Nanobody design against a Chloroflexota nucleic acid-binding protein

The surface this nanobody covers on its target, a nucleic acid-binding protein from Chloroflexota, takes in a short helix with its flanking strand residues, a loop in the middle of the chain, and the last helix with its tail. The structures and changes in binding described here all come from a computational model, and none has been observed in an experiment.

Target sequence, possibly one domain of the protein: MSRANSHIPTRTCVICRSKRPKNELLRLVKMPEGTVELDRSGRLNGRGAYICSNCDLLDDTRSNIQVHKSRLTKALKTEIDSSTLTRISKAISSQA

Starting nanobody: QVQLVETGGGLVQAGGSLRLSCAASGSISSISRVGWFRQAPGKEREFVATINWKSGSTYYADSVKGRFTISRDNGKNMVYLQMHSLKPEDTAIYYCAARPKFNYGNAAAYAYWGQGTQVTVSS

Folding the sequences together gives this model.
Amino acid sequence: MSRANSHIPTRTCVICRSKRPKNELLRLVKMPEGTVELDRSGRLNGRGAYICSNCDLLDDTRSNIQVHKSRLTKALKTEIDSSTLTRISKAISSQA
Amino acid sequence: QVQLVETGGGLVQAGGSLRLSCAASGSISSISRVGWFRQAPGKEREFVATINWKSGSTYYADSVKGRFTISRDNGKNMVYLQMHSLKPEDTAIYYCAARPKFNYGNAAAYAYWGQGTQVTVSS
Repeated sequence: MSRANSHIPTRTCVICRSKRPKNELLRLVKMPEGTVELDRSGRLNGRGAYICSNCDLLDDTRSNIQVHKSRLTKALKTEIDSSTLTRISKAISSQA
Repeated sequence: QVQLVETGGGLVQAGGSLRLSCAASGSISSISRVGWFRQAPGKEREFVATINWKSGSTYYADSVKGRFTISRDNGKNMVYLQMHSLKPEDTAIYYCAARPKFNYGNAAAYAYWGQGTQVTVSS
């Protein structure tokens, strides 16, 4: 019985707090120039935060949006404005 | 496993309307979003609209904003694309697609796809 291939590091979604293998989460990265980007390859350098694909950053209430901004700000150590949140949410949601 | 079946395609004159339907079955609790994509002959598949299964929030491609509306009927496991003011440029095969909540290797990808329904807009 071998468990050598069963270990993928887990990460916690900064929005819903679910723990998942990191390859099941989306990674957001604060880039060296200060912008926040969706890291599709897992190879972008910078401070990262992980979210579930099910967690809608612009979900159905304004209080939820402020909580989402706060959690991302803490995780990425950078201020997350509404235009950044909208841009990232659109990129996540529209990928084929 | 999720199965998606599109209906409602057809031939319509420019300026006309159609409503596409997507019936979802199987492991419905495992999906996070349902979207519509389209592919015209000789072109890459392009995003049209998407709706979050849980929250109902929507996003649209710029080319369809104000003309198309995506909606969801939670009780029937249906997603709809209401299309108005159709243009010949909207001619394509329209696909319903679903994104799982968790997706090994590529959490952003739409993993389940229907067979497509043809929409043809004549001038």

Residues are numbered sequentially along each chain, not by an antibody scheme. Every swap is in the nanobody, most of whose variable surface lies in three loops, CDR1, CDR2 and CDR3. Each trial is compared with the parent, the best design so far. The first parent is the starting nanobody, which the model cannot place reliably on the target.

Trial 1. What comes of changing tyrosine 110 to serine in CDR3? Prediction: The swap is disfavored by the calculation. A large aromatic side chain gives way to a small polar one, but neither version has a dependable pose, so the loss cannot be traced to a contact.

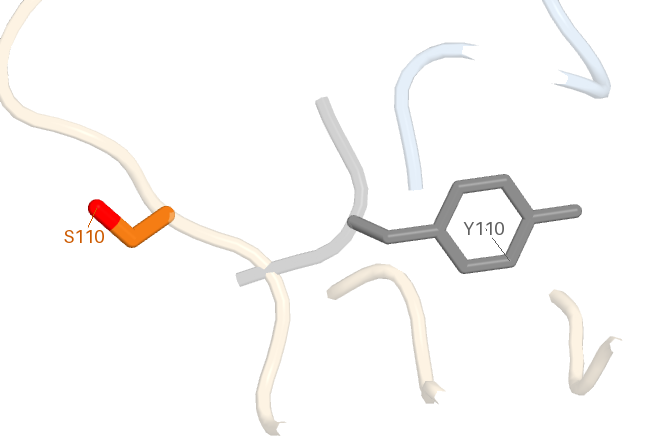
Tyrosine 110 to serine, with the old binder laid onto the new pose and no target residue near enough to draw; close-ups show old side chains in gray, new ones in orange and target residues in blue. Throughout, dashed lines are the polar contacts of just the one model drawn; the discussion ignores those that don't recur across predictions.

Trial 2. How does threonine 50 to histidine, in CDR2, fare? Prediction: The calculation disfavors it. Histidine brings a bulkier ring, but the binder's placement is uncertain before and after, leaving the cause open.

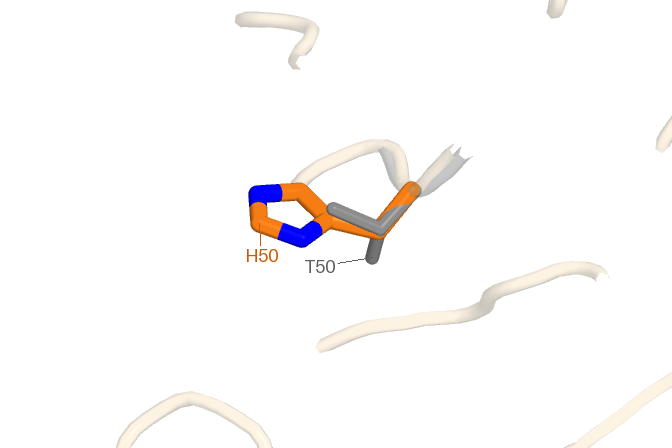
Threonine 50 to histidine, with the old binder overlaid on the new pose and no target residue close enough to show.

Trial 3. What is the effect of alanine 107 to aspartate in CDR3? Prediction: The added negative charge is disfavored. Without a trustworthy pose, there is no telling which target residues it would meet.

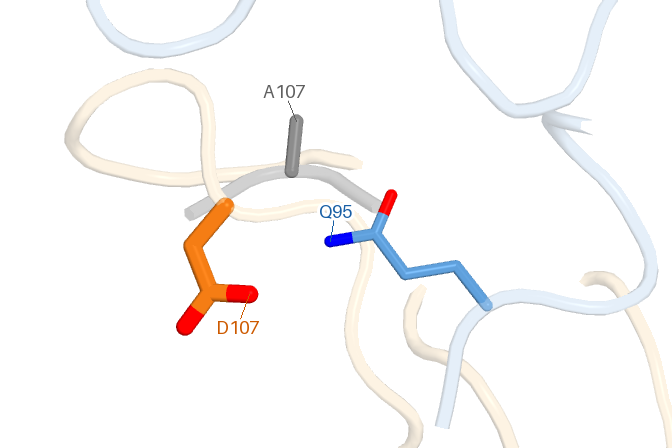
Alanine 107 to aspartate and target Gln95, with the old binder laid onto the new pose.

Trial 4. What happens with serine 32 to tyrosine in CDR1, plus serine 55 to lysine and tyrosine 59 to asparagine in CDR2? Prediction: Together they are disfavored by the calculation. Size, charge and aromatic character change at once, and the pose remains unsettled, so no one swap can be blamed.

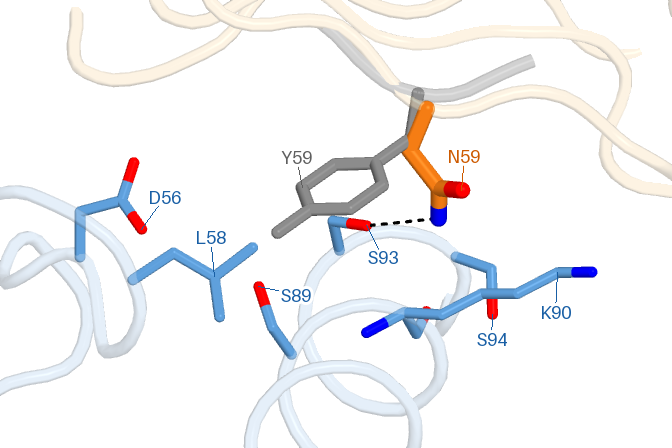
Tyrosine 59 to asparagine, with target Asp56, Leu58, Lys90 and Ser93 among the residues drawn.

Trial 5. How does the design respond to serine 32 to valine in CDR1, with arginine 99 to alanine and alanine 108 to serine in CDR3? Prediction: The calculation disfavors the set. It removes a positive charge and alters two small side chains, but yields no reliable contacts to explain the result.

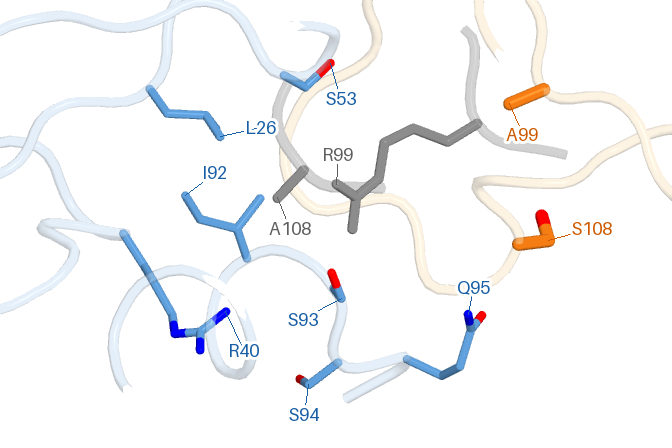
Arginine 99 to alanine and alanine 108 to serine, with target residues including Leu26, Ser53, Ile92 and Gln95.

Trial 6. What about serine 32 to threonine on its own? Prediction: This too is disfavored. Threonine keeps the hydroxyl and adds only a methyl group; why that matters is unclear while the pose is in doubt.

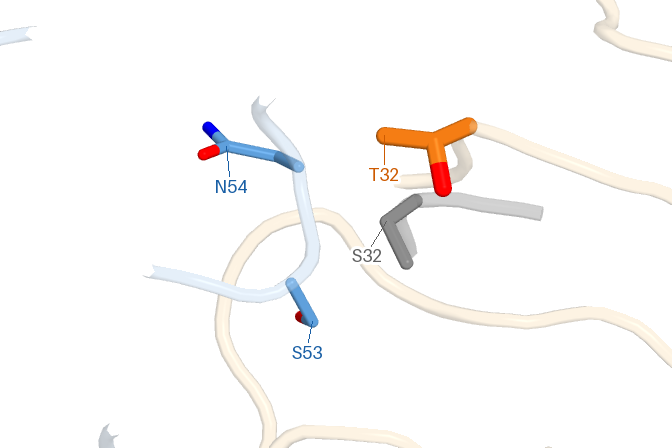
Serine 32 to threonine beside target Ser53 and Asn54.

Trial 7. What does lysine 101 to asparagine do in CDR3? Prediction: It is disfavored relative to the parent. A long, charged side chain becomes short and neutral, and the model still finds no convincing way to seat the binder.

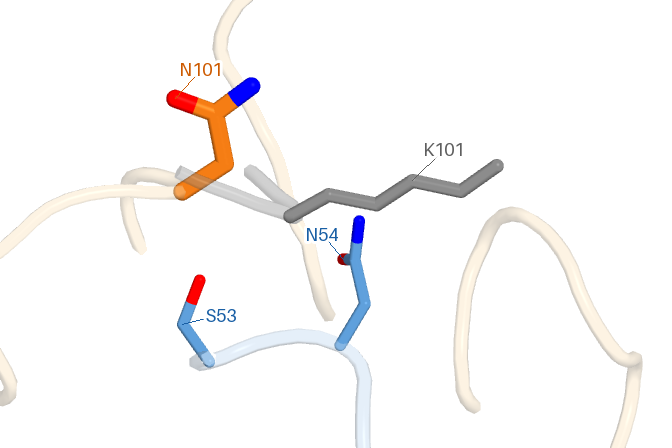
Lysine 101 to asparagine beside target Ser53 and Asn54.

Trial 8. How does arginine 99 to tyrosine compare with the parent? Prediction: The calculation disfavors the tyrosine. Both replacements of Arg99 have now appeared in losing designs, though neither offers a firm pose to show why. The starting nanobody is still the parent.

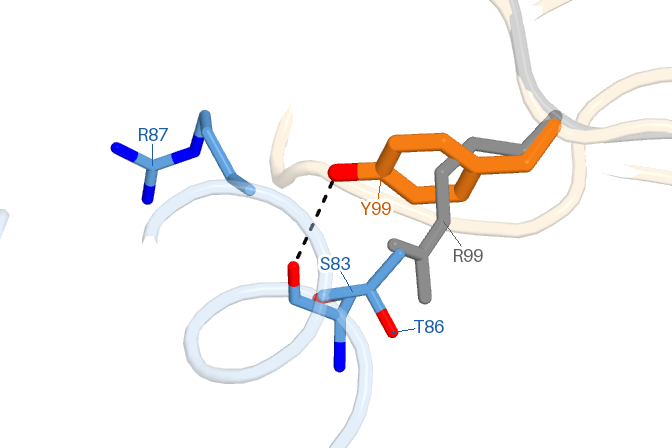
Arginine 99 to tyrosine with target Ser83, Thr86 and Arg87, the old binder overlaid on the new pose.

Trial 9. What follows from serine 57 to leucine in CDR2? Prediction: The swap is strongly favored by the calculation. Where the serine design had no reliable placement, Leu57 rests against target Asp56, Leu58 and Asp59. Its nonpolar side chain probably anchors CDR2 by covering target Leu58 and the carbon portions of the two aspartates. This design becomes the parent.

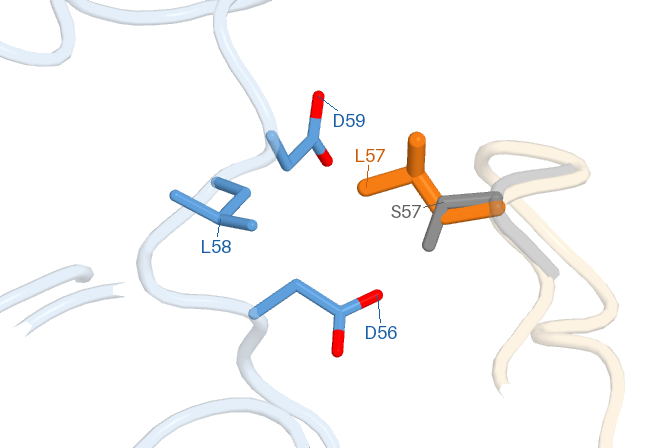
Serine 57 to leucine with target Asp56, Leu58 and Asp59.

Trial 10. What is the result of tyrosine 59 to tryptophan, two positions along? Prediction: Tryptophan is disfavored. The tyrosine lies against target Ser89, Lys90 and Ser93, and the larger ring keeps these while reaching target Leu58 and Thr86. However, binder Leu57 loses touch with target Asp59, and binder Arg99 loses its hydrogen bond to the backbone of target Ser93. The extra bulk seems to gain local contact at the expense of the wider fit.

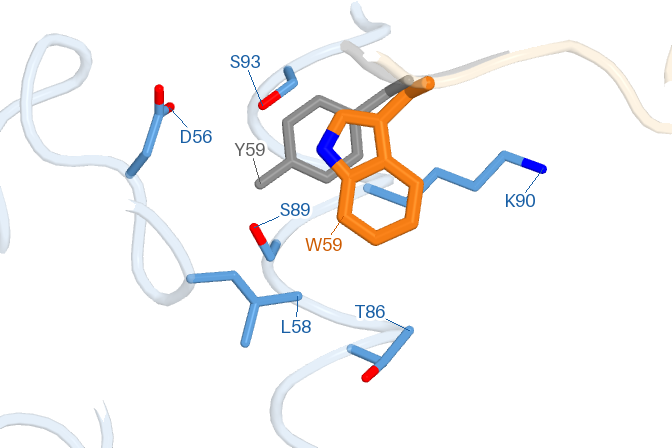
Tyrosine 59 to tryptophan with target Asp56, Leu58, Thr86, Ser89, Lys90 and Ser93.

Trial 11. What happens when threonine 50 to serine in CDR2 accompanies tyrosine 104 to asparagine and glycine 105 to leucine in CDR3? Prediction: The calculation favors the combination. Gly105 only grazed target Asn23 and Glu24, whereas Leu105 packs against target Asn23 and Leu26 and makes a backbone-to-backbone hydrogen bond with Asn23. The other two positions loosen: residue 50 now just brushes target Ser93, and residue 104 trades packing on target Glu24 for a faint touch on Asn23. Elsewhere, binder Arg33 gains hydrogen bonds to the backbone of target Ser53 and Cys55, and binder Ala109 pairs its backbone with target Ala96, while binder Arg99 lets go of target Ser93. Leu105 is a plausible contributor, but the credit cannot be divided. All three swaps are carried forward.

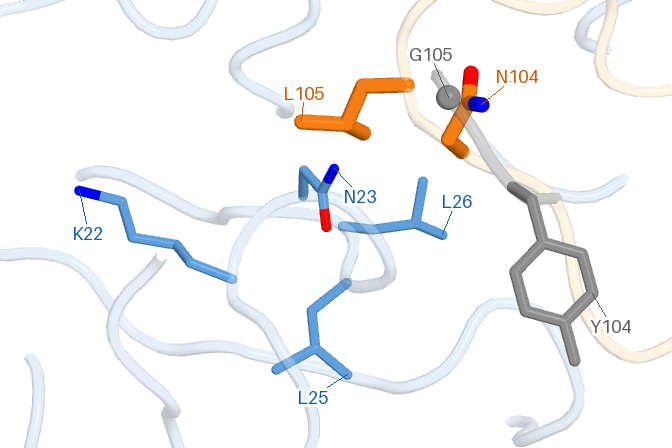
Glycine 105 to leucine and tyrosine 104 to asparagine with target Lys22, Asn23, Leu25 and Leu26, the old binder laid onto the new pose.

Trial 12. How do arginine 33 to lysine in CDR1, tyrosine 59 to threonine in CDR2 and leucine 105 to tyrosine in CDR3 fare together? Prediction: They are heavily disfavored by the calculation. Lys33 keeps the salt bridge to target Asp56 but lacks arginine's hydrogen bonds to target Ser93 and the backbone of Ser53 and Cys55, perhaps because one amine cannot span as many partners as a guanidinium group. Thr59 still touches target Lys90 and Ser93 but gives up the hydrogen bond to Asp56 and the packing on Asp56, Leu58 and Ser89. Tyr105 touches only target Asn23, losing the backbone bond there and the contact with Leu26. New contacts from binder Ser32 to target Ser53 and binder Phe102 to target Glu24 do not compensate. Any of the three swaps could be costly.

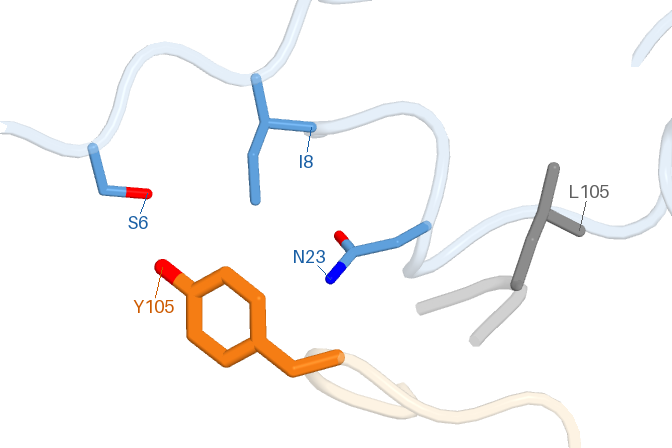
Leucine 105 to tyrosine with target Ser6, Ile8 and Asn23, the old binder overlaid on the new pose.

Trial 13. What comes of lysine 54 to threonine and leucine 57 to isoleucine in CDR2, with phenylalanine 102 to histidine in CDR3? Prediction: The calculation disfavors this set by a wide margin. Position 54 has no lasting target contact either way, and Ile57 meets the same three residues as leucine. His102 keeps the packing on target Arg20 and even adds a hydrogen bond to it. Binder Leu105 does come away from target Leu26, but the contacts hardly explain so large a drop.

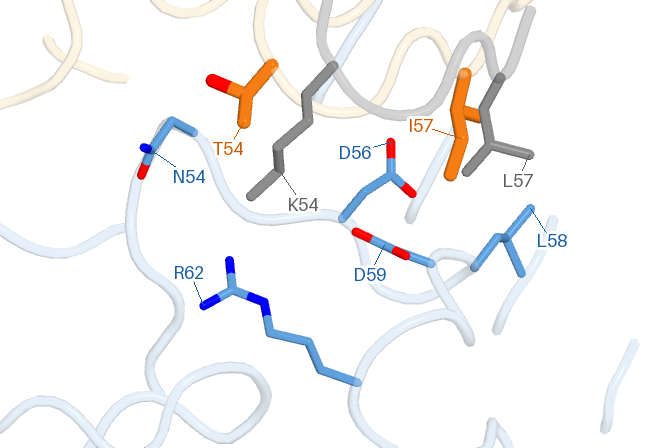
Leucine 57 to isoleucine and lysine 54 to threonine with target Asn54, Asp56, Leu58, Asp59 and Arg62.

Trial 14. What does serine 32 to asparagine do in CDR1? Prediction: Asparagine is disfavored. The serine sits against target Asn54, while its replacement only skims target Ser53 and Asn54, and neighboring binder Arg33 loses its bonds to the backbone of target Ser53 and Cys55. A small residue here may let Arg33 approach the loop, which would fit the earlier losses with larger side chains at this position.

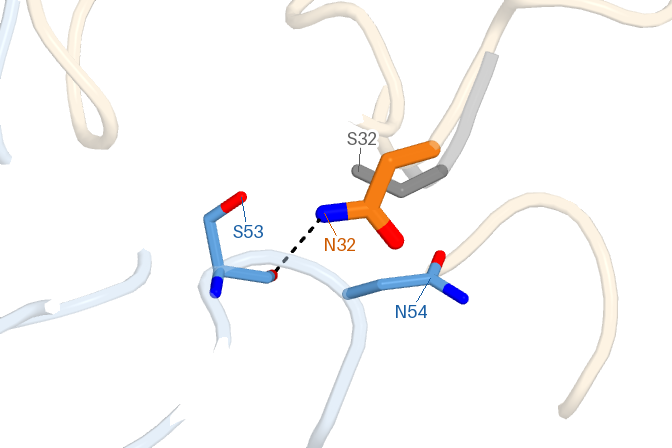
Serine 32 to asparagine beside target Ser53 and Asn54.

Trial 15. How does the design respond to asparagine 103 to proline in CDR3? Prediction: Proline is favored by the calculation. The asparagine made glancing contact with target Asn23, Glu24 and Ser53; the proline settles against Ser53. Around it, binder Lys101 gains a backbone-to-backbone hydrogen bond with target Asn54, binder Asn104 bonds to target Asn23, and binder Leu105 packs on target Glu24. Proline restricts the backbone, so it may hold CDR3 in a shape that suits this surface. The swap joins the parent.

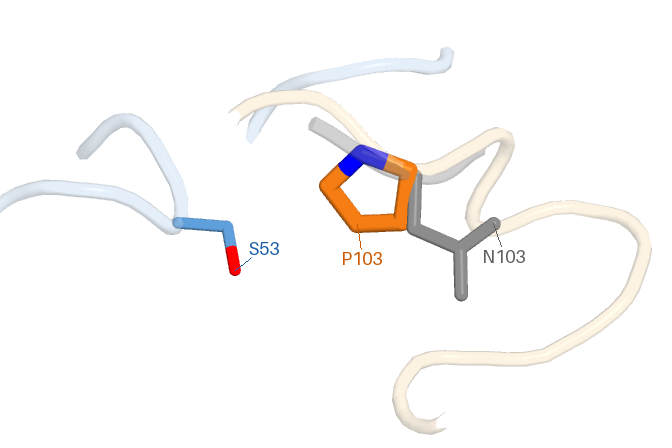
Asparagine 103 to proline beside target Ser53.

Trial 16. What is the effect of phenylalanine 102 to leucine in CDR3? Prediction: The calculation strongly disfavors it. Phenylalanine lies against target Arg20, whereas leucine touches target Glu24 instead. Binder Arg33 keeps only packing with target Ser93 in place of a hydrogen bond, binder Tyr59 leaves target Leu58, and binder Arg99 loses its bond to target Ser53. An aromatic face can interact with arginine's charge in a way leucine cannot, which may steady the whole pose. Histidine's ring kept this contact in trial 13, but the accompanying swaps obscure its worth.

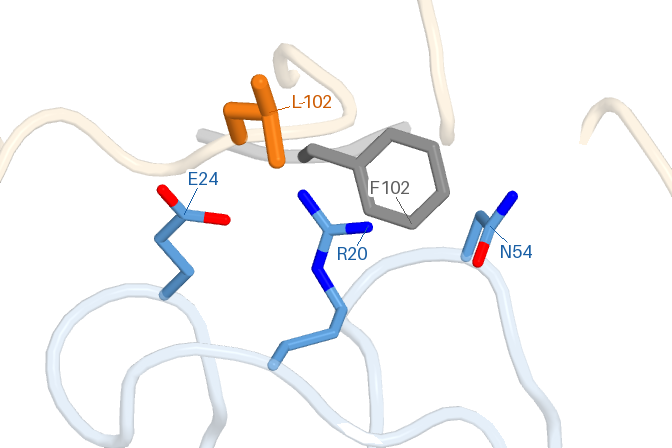
Phenylalanine 102 to leucine with target Arg20, Glu24 and Asn54.

Trial 17. What follows from lysine 54 to alanine in CDR2? Prediction: The swap is neither favored nor disfavored to any clear degree. In this parent the lysine lies near the like charge of target Arg62, and alanine makes no steady contact. Any repulsion is apparently mild, perhaps because the flexible lysine can turn away. The parent is kept.

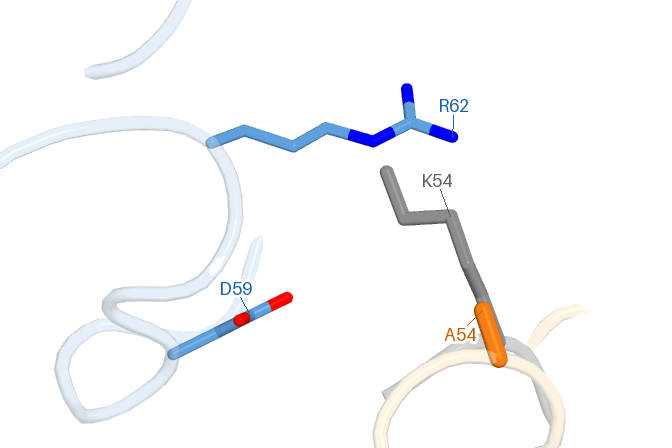
Lysine 54 to alanine with target Asp59 and Arg62.

The best design overall comes from trial 15. It carries threonine 50 to serine, serine 57 to leucine, asparagine 103 to proline, tyrosine 104 to asparagine and glycine 105 to leucine. The calculation strongly favors it over the start and models its interface with confidence.

Final nanobody: QVQLVETGGGLVQAGGSLRLSCAASGSISSISRVGWFRQAPGKEREFVASINWKSGLTYYADSVKGRFTISRDNGKNMVYLQMHSLKPEDTAIYYCAARPKFPNLNAAAYAYWGQGTQVTVSS

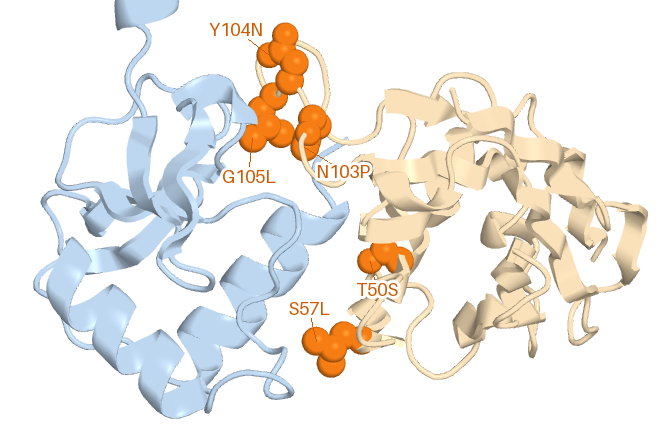
The whole final complex, with the target in pale blue, the binder in pale orange and the side chains that differ from the start as orange spheres.

What does this target want from a binder? At its central loop, the predictions favor leucine at binder position 57 against target Asp56, Leu58 and Asp59. They also favor keeping Arg33, which pairs with target Asp56 and bonds to the loop's backbone, with a small serine beside it at position 32. Binder Tyr59 bridges that loop and the last helix.

Along CDR3, the predictions favor phenylalanine at 102 against target Arg20 and proline at 103 against target Ser53. Asn104, bonded to target Asn23, and Leu105, packed on target Glu24, Leu25 and Leu26, are supported only as part of a group with Ser50. At the target's far end, binder Arg99 and Tyr110 donate hydrogen bonds to the backbone and Ala109 pairs with target Ala96. Untested framework residues add support, including binder Asp62 in a salt bridge with target Lys90.

The predictions argue against enlarging positions 32 or 59, putting leucine at 102, and replacing Arg33, Tyr59 and Leu105 together, while lysine and alanine serve about equally at 54. Above all, they favor side chains that fit their own patch while leaving the surrounding hydrogen bonds intact.